User: An aspartate on a short helix, right after a phenylalanine, lies at the centre of this site on a DUF952 domain-containing protein from the Terrabacteria group. How does a nanobody engage it?

Target: MSVATGPAADERVTYLHLVPEPVWRANQREEYFPEAFDREGFIHCTIGDAELIAAANRFYVEDPRSFLVLTLDPARITSPVTIEDPRSVFPHIFGPLNRDAVIGTRRMSRDAGGTFLSIEPAGPMEQ

Starting nanobody: EVQLQASGGGLVQAGGSLRLSCAASGSNFFVFAMAWYRQSPGKERELVAKSGIHGTEYADSVKGRFTISNDAAKNTVDLQMNSLKPEDTAVYYCNAFVILRSDNDPKKEEVWGQGTQVTVSS

Backbone model:
């Protein structure tokens, strides 16, 4: 199994992953698989809050669940990672996500119509 | 480079049972779903059962009679077929979805095994 090959080790680069809160809370195992993994075979990530919000509105506006944003440390990710998009902001993790790569969680805010508005700042208890 | 080897087919009388087994082999791969499909003469290949990370799926025609199970450590999937009926007669195919990790460019592949004949006599 190859080591993660994400972006050069910049101490401030993190990956973000959007997950429905019930899915995240139900998973108590050391390895996480998003719901679509059985179909897609990889985990979608973004770099940057703006890119994550855009992706949420592109793909999840019809999903009424509450969503969390997982903040991931790329150096801790054990599955292979590729970034093939021209803007280098959409990492794909080809395998399970080890939970110890998650270094924080934040909550998405939405309006009544389901539009994703912002990512709430991390609280003291969620760091 | 990933190959699937299926076994366990054969002839059985109605009401009987068979167990099919399928194993994935190769190097530097990860299996994230395995399934059994079947095809009767003159019909389209249809899903029988699928086992993935998040659960299992069965065709309505086999629910309660067939059970899919997997062993992720061995990259195997089995199909226990009970209460067999003549309409279950078909060629059964093992199928797997894998991530190939043999280079710096991991990729997803769908792999099919050779069919195995199941014949249920009335």
């Amino acid at each position: 199994m190859s080591v993660a090959t994400g972006p050069a080790a910049d101490e401030r680069v993190t990956y973000l992953h959007l997950v429905p809160e019930p899915v995240w809370r139900a998973n108590q195992r050391e390895e996480y698989f998003p719901e679509a993994f059985d179909r897609e075979g990889f985990i979608h990530c973004t770099i940057g809050d703006a890119e994550l919000i855009a992706a949420a509105n592109r793909f999840y506006v019809e999903d009424p669940r509450s969503f969390l944003v997982l903040t991931l440390d790329p150096a801790r990710i054990t599955s292979p990672v590729t970034i093939e998009d021209p803007r280098s902001v959409f990492p794909h993790i080809f395998g399970p996500l080890n939970r110890d790569a998650v270094i924080g969680t934040r909550r998405m805010s939405r309006d009544a119509g389901g539009t994703f508005l912002s990512i709430e700042p991390a609280g003291p208890m969620e760091q | 480079e990933v190959q699937l080897q299926a076994s366990g087919g054969g002839l059985v009388q109605a009401g009987g049972s068979l167990r099919l087994s399928c194993a994935a082999s190769g190097s530097n791969f990860f299996v994230f779903a395995m399934a059994w499909y079947r095809q009767s003469p003159g019909k389209e290949r249809e899903l029988v059962a699928k086992s993935g990370i998040h659960g299992t799926e069965y065709a309505d025609s086999v629910k309660g009679r067939f059970t899919i199970s997997n062993d992720a450590a061995k990259n195997t999937v089995d199909l226990q077929m009970n209460s067999l009926k003549p309409e279950d007669t078909a060629v059964y195919y093992c199928n797997a979805f894998v991530i190939l990790r043999s280079d710096n460019d991991p990729k997803k592949e769908e792999v099919w095994g050779q069919g195995t004949q199941v014949t249920v006599s009335s």

Expert: CDR1 and CDR2 gather around that aspartate, target D38, while CDR3 reaches toward target P80 and F94. Numbering runs sequentially along each chain, without an antibody scheme. All structures and outcomes here come from a prediction model, and none is measured.

User: Take A to L at position 33 with P to K at position 106. Binder A33 grazes target D38, and binder P106 rests on target P80, T82 and F94. What happens?

Expert: The mutant is predicted to weaken binding, so the starting design remains the baseline. No reliable pose emerges. Leucine may crowd its neighbours, or charged lysine may suit the largely nonpolar patch poorly.

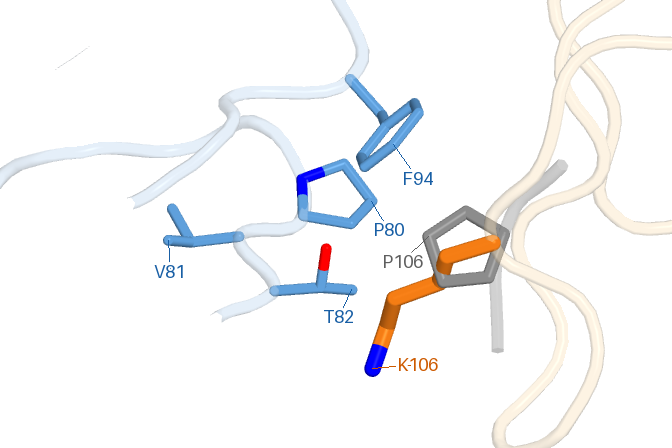
P to K at position 106 near target P80, T82 and F94, with the old side chain gray, the new one orange and target residues blue. Only one of the repeated predictions is pictured each time, with dashes for its possible hydrogen bonds; the text goes by what most predictions agree on, which may be fewer bonds.

User: What about F to K at position 32? That CDR1 ring lies against target F37, D38 and G41.

Expert: It is predicted to be severely damaging and is dropped. The model cannot place the binder with confidence. Although the target is acidic here, a flexible, charged chain probably cannot replace a broad hydrophobic surface.

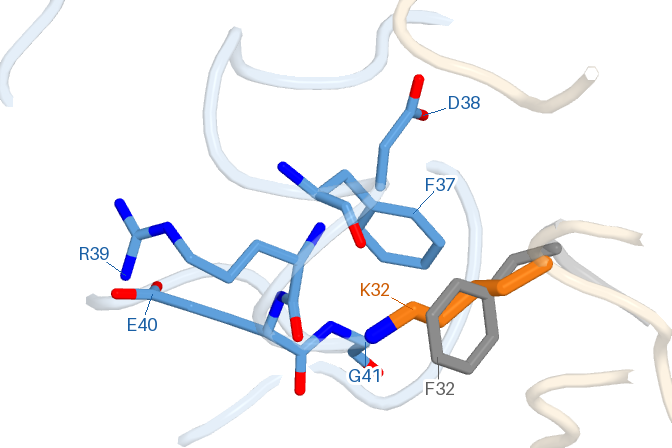
F to K at position 32, laid onto the earlier pose beside target F37, D38 and G41.

User: And I to L at position 53? In CDR2, I53 touches target F33 and D38, and its backbone hydrogen bonds to D38.

Expert: This mutant comes out behind in the prediction, leaving the baseline unchanged. Its pose is uncertain. The two side chains are isomers that branch differently, which suggests that shape matters here beyond hydrophobicity.

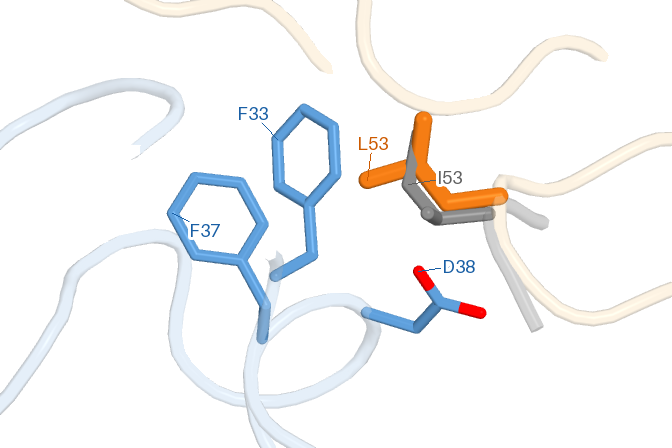
I to L at position 53 beside target F33, F37 and D38.

User: Consider H to L at position 54 with R to K at position 101. Binder H54 hydrogen bonds to the backbone of target F33 and P34, touches those and E35, and both contacts and backbone-bonds to D38. Binder R101 hydrogen bonds to the backbone of target F94.

Expert: The pair is predicted to weaken binding greatly and is discarded. No dependable pose remains. Leucine cannot make histidine's side-chain hydrogen bonds, and lysine has less reach than arginine, so either could contribute.

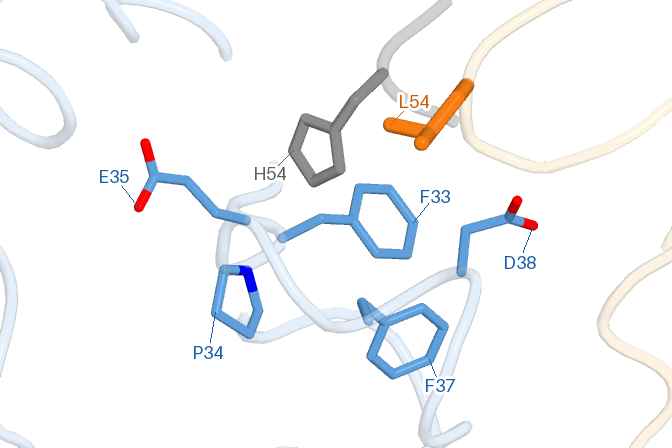
H to L at position 54 among target F33, P34, E35 and D38.

User: How about G to R at position 52 with K to Q at position 108? Binder G52 only brushes target D38, while binder K108 leans on target E40 and hydrogen bonds to its backbone.

Expert: They are predicted to be tolerated, with no real gain, so the baseline stays. Binder R52 lies against target D38, and binder Q108 keeps the E40 bond while touching target G41 and F94. Binder H54 trades its bond to target P34 for another to D38, and binder I53 loses its packing against D38. Gains and losses may cancel.

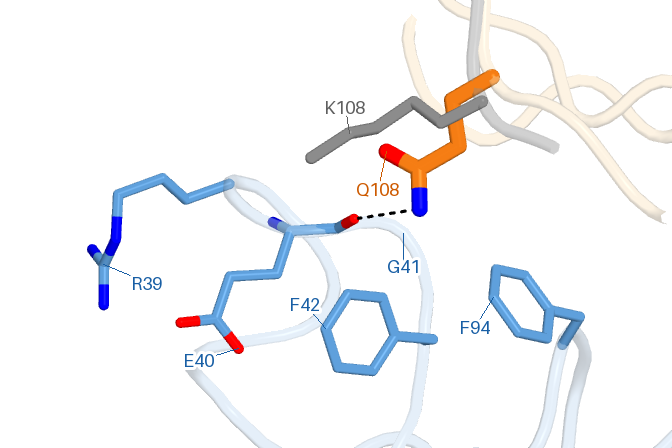
K to Q at position 108 near target E40, G41 and F94.

User: What does F to K at position 97 do? This CDR3 residue has no consistent contact with the target.

Expert: It is predicted to strengthen binding and becomes the baseline. Binder K97 only skims target D38 and R39, so contacts explain little. A positive charge may complement this mostly acidic stretch, despite the nearby arginine.

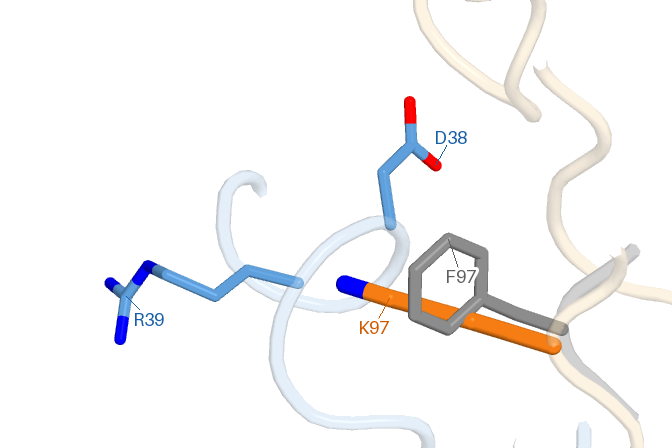
F to K at position 97 near target D38 and R39.

User: Suppose we make F to Y at both positions 30 and 32. Binder F30 touches target F33 and F37, and binder F32 covers target F37, D38 and G41.

Expert: The prediction puts this mutant behind, and both phenylalanines stay. Binder Y30 keeps target F33 but loses F37, while binder Y32 adds target E40. An added hydroxyl may be awkward to accommodate at one or both positions.

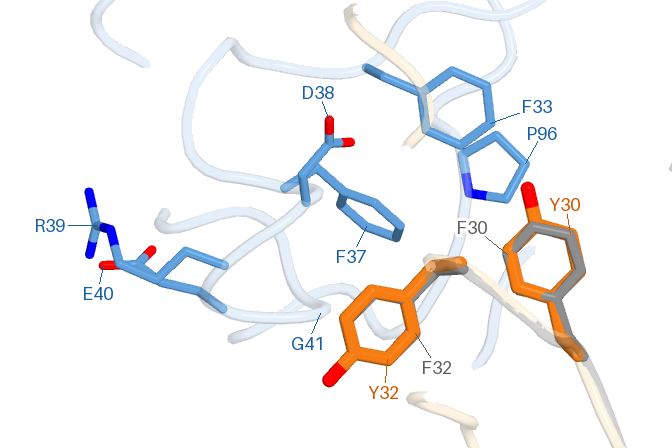
F to Y at positions 30 and 32 around target F33, F37, D38, E40 and G41.

User: And F to M at position 30 with P to V at position 106? Binder F30 meets target F33 and F37, and binder P106 meets target P80, T82 and F94.

Expert: This combination is predicted to be advantageous, and both substitutions enter the baseline. Binder M30 contacts target F33 and P96, while binder V106 holds target P80 and F94. Binder I99 gains target F37, though binder I53 loses its packing on target D38. Both new side chains are nonpolar and may fit these patches better, but their effects cannot be separated.

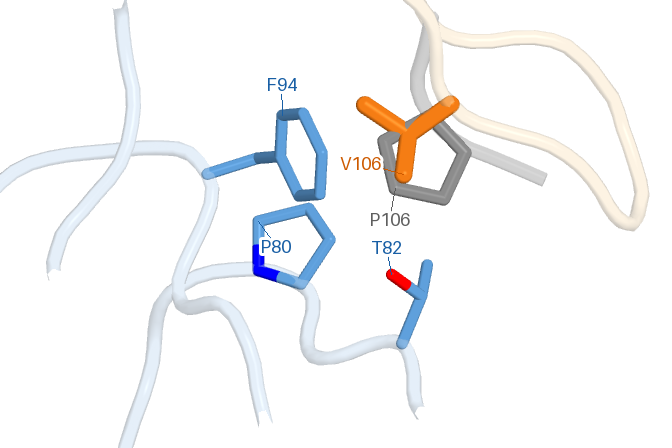
P to V at position 106 beside target P80, T82 and F94.

User: What of G to P at position 55 with K to I at position 108? Binder G55 grazes target D38. Binder K108 now touches target E40, G41, F42 and F94, still bonding to the E40 backbone.

Expert: Weaker binding is predicted, so neither is kept. Binder P55 has no stable contact, and binder I108 retains only target G41 and F94. Binder H54 loses its bond to target F33 and its packing on F33 and P34, hinting that a rigid proline next door distorts CDR2.

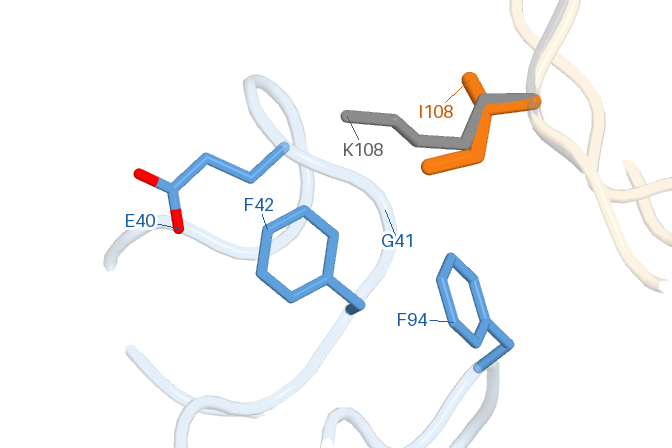
K to I at position 108 near target E40, G41, F42 and F94.

User: Take F to L at position 32 with G to P at position 52. Binder F32 now spans target F37, D38, E40 and G41, and binder G52 makes glancing contact with D38.

Expert: The mutant comes out far behind in the prediction and is set aside. It has no trustworthy pose. Leucine may fill the ring's space poorly, and proline may strain the CDR2 backbone.

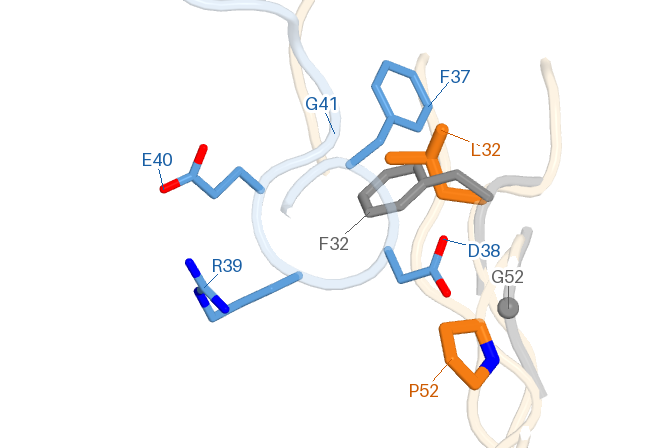
F to L at position 32 and G to P at position 52, laid onto the earlier pose near target F37, D38, E40 and G41.

User: And G to L at position 55, where the glycine just brushes target D38?

Expert: Predicted binding is essentially unchanged, so the glycine stays. Binder L55 hydrogen bonds to target D38 through its backbone. Its side chain finds no partner, which may explain why the extra bulk matters little.

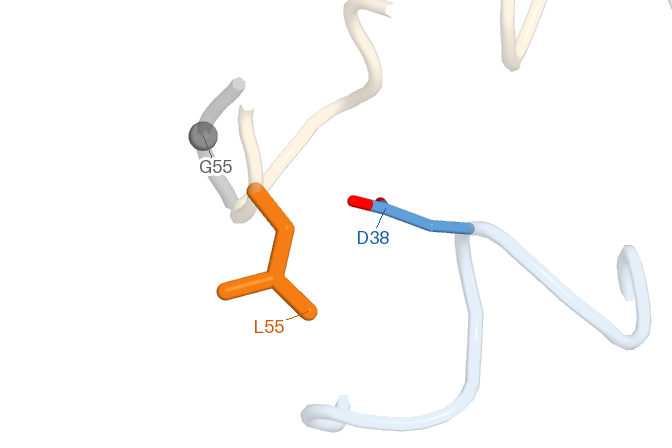
G to L at position 55 beside target D38.

User: How do F to I at position 32 and H to K at position 54 fare? Binder F32 covers target F37, D38, E40 and G41, while binder H54 touches and bonds to target F33, P34 and D38 and also meets E35.

Expert: Together they are predicted to be highly damaging, and the baseline holds. The binder's placement becomes uncertain. Two flat rings disappear at once, and lysine probably cannot reproduce histidine's hydrogen-bond geometry.

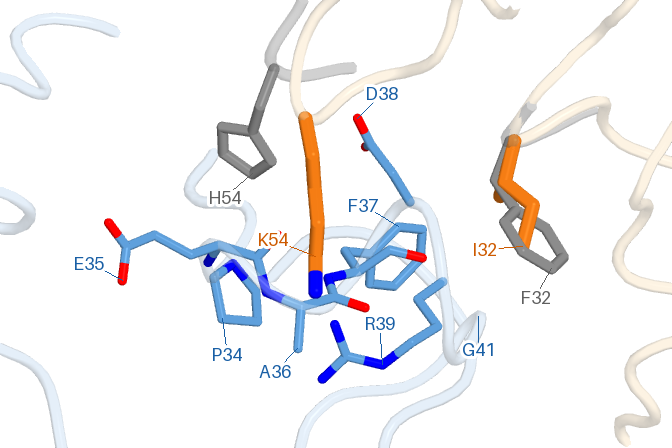
F to I at position 32 and H to K at position 54, laid onto the earlier pose near target P34, E35, F37, D38 and G41.

User: What about G to E at position 52 with V to T at position 106? Binder G52 skims target D38, and binder V106 sits on target P80 and F94.

Expert: These are predicted to weaken binding sharply and are not carried forward. Binder E52 presses a negative charge against target D38, and binder T106 loses target P80. Binder F32 slips off target D38 and E40, and binder H54 loses its P34 bond. New bonds from H54 to target D38 and binder R101 to target F94 do not compensate. Repulsion is plausible, since arginine at 52 is tolerated in an earlier pair, but threonine's polarity could also matter.

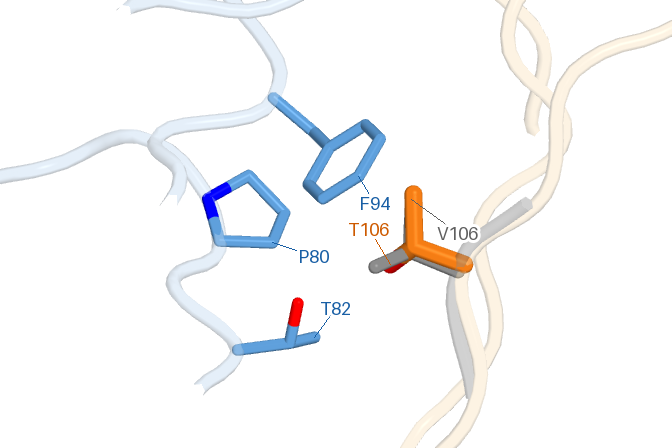
V to T at position 106 near target P80, T82 and F94.

User: Consider I to H at position 53 with K to P at position 108. Binder I53 touches target F33 and backbone-bonds to D38. Binder K108 bonds to the target E40 backbone and contacts E40, G41, F42 and F94.

Expert: This mutant comes out ahead in the prediction and becomes the baseline. Binder H53 touches target F33 and F37, keeps the backbone bond to D38 and adds a side-chain bond to it. Binder P108 retains only target F94, while binder M30 loses target F33 and binder I99 loses target F37. Histidine may suit this mixed aromatic and acidic spot, and proline may stiffen CDR3, but neither is tested alone.

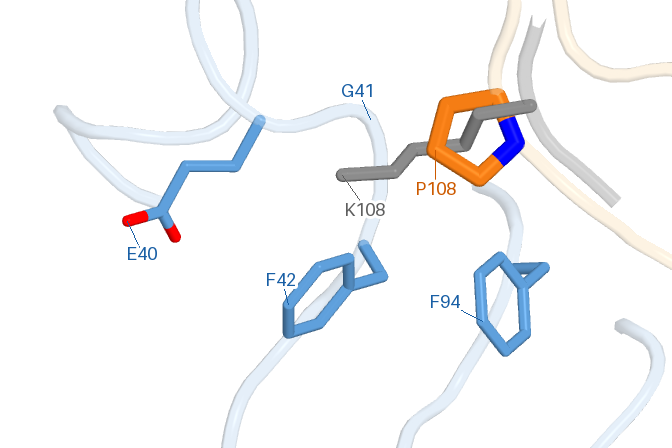
K to P at position 108 near target E40, G41, F42 and F94.

User: And F to E at position 32 with H to Q at position 53? Binder F32 lies over target F37, D38, E40 and G41, and binder H53 meets target F33 and F37 while bonding to D38.

Expert: A large loss of binding is predicted, so both are rejected. The model settles on no clear pose. Glutamate would bring negative charge beside target D38 and E40, and glutamine lacks a ring to set against the phenylalanines.

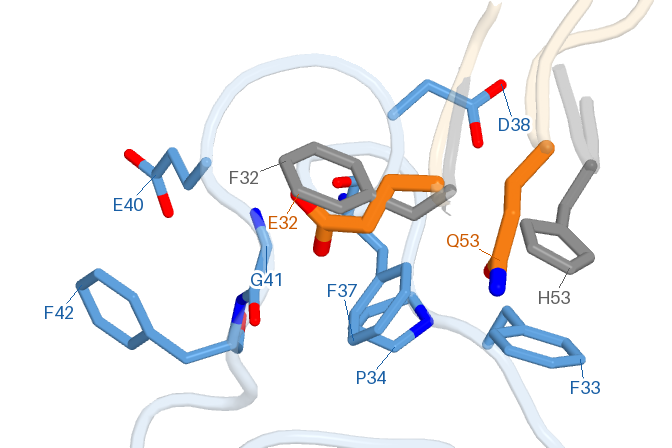
F to E at position 32 and H to Q at position 53, laid onto the earlier pose near target F33, F37, D38 and E40.

User: What follows from F to V at position 32 with R to N at position 101? Binder F32 contacts target F37, D38, E40 and G41, and binder R101 now rests on target P80.

Expert: The pair is predicted to be damaging, and the baseline stands. Binder V32 keeps target F37, D38 and G41 but misses E40, and binder N101 hardly reaches target P80. Binder M30 regains target F33, while binder H54 loses its packing on target D38. The shorter side chains probably cover less surface, although a pose survives without the ring at 32.

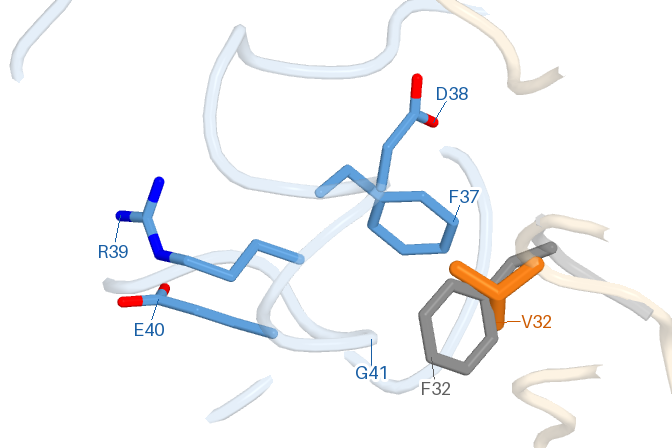
F to V at position 32 beside target F37, D38, E40 and G41.

User: How about F to H at position 32 with H to W at position 54? Binder F32 sits on target F37, D38, E40 and G41, and binder H54 lines target F33, P34, E35 and D38, bonding to all but E35.

Expert: The prediction leaves this mutant far behind, and it is not adopted. No convincing pose forms. Aromaticity alone seems insufficient: histidine may be too polar at 32, or tryptophan too bulky at 54.

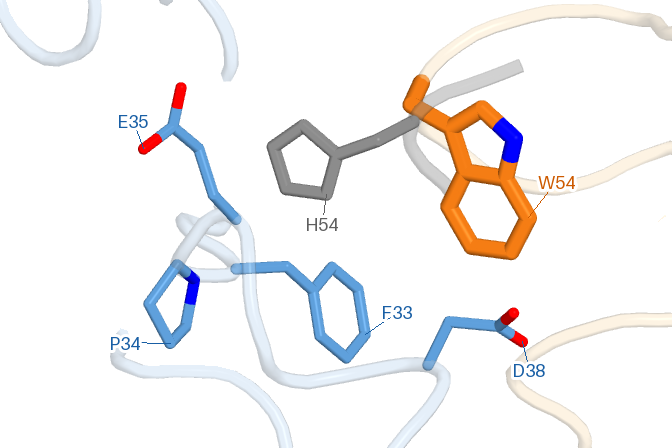
H to W at position 54 among target F33, P34, E35 and D38.

User: Which design is best overall?

Expert: It carries F to M at position 30, I to H at position 53, F to K at position 97, P to V at position 106 and K to P at position 108. It comes out far ahead of the start in the prediction, with a confidently modelled interface.

Final nanobody: EVQLQASGGGLVQAGGSLRLSCAASGSNFMVFAMAWYRQSPGKERELVAKSGHHGTEYADSVKGRFTISNDAAKNTVDLQMNSLKPEDTAVYYCNAKVILRSDNDVKPEEVWGQGTQVTVSS

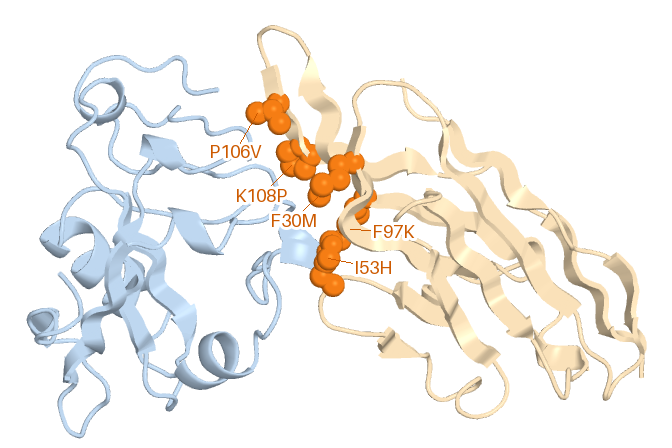
The final complex, with the target pale blue, the binder pale orange and side chains that differ from the start as orange spheres.

User: So what does this target want from a binder?

Expert: The predictions favor phenylalanine at binder position 32, covering target F37, D38, E40 and G41, and histidines at 53 and 54, combining ring contacts with hydrogen bonds to target D38 and the backbone of F33 and P34. Every mutant altering 32 or 54 falls behind, though most carry another substitution.

Around that core, they favor nonpolar side chains: binder M30 against target F37 and P96, and binder I99, V106 and P108 on target F94, with V106 and the long binder R101 reaching target P80. Lysine at binder position 97 helps near the acidic stretch. Binder D105 remains close to the like-charged target E84, and no mutant tests it.

The predictions disfavor lysine at binder position 32 and leucine at 53. With less certainty, since these come paired, they also disfavor acidic residues near target D38, proline at binder position 52 or 55, and polar or charged side chains at 106.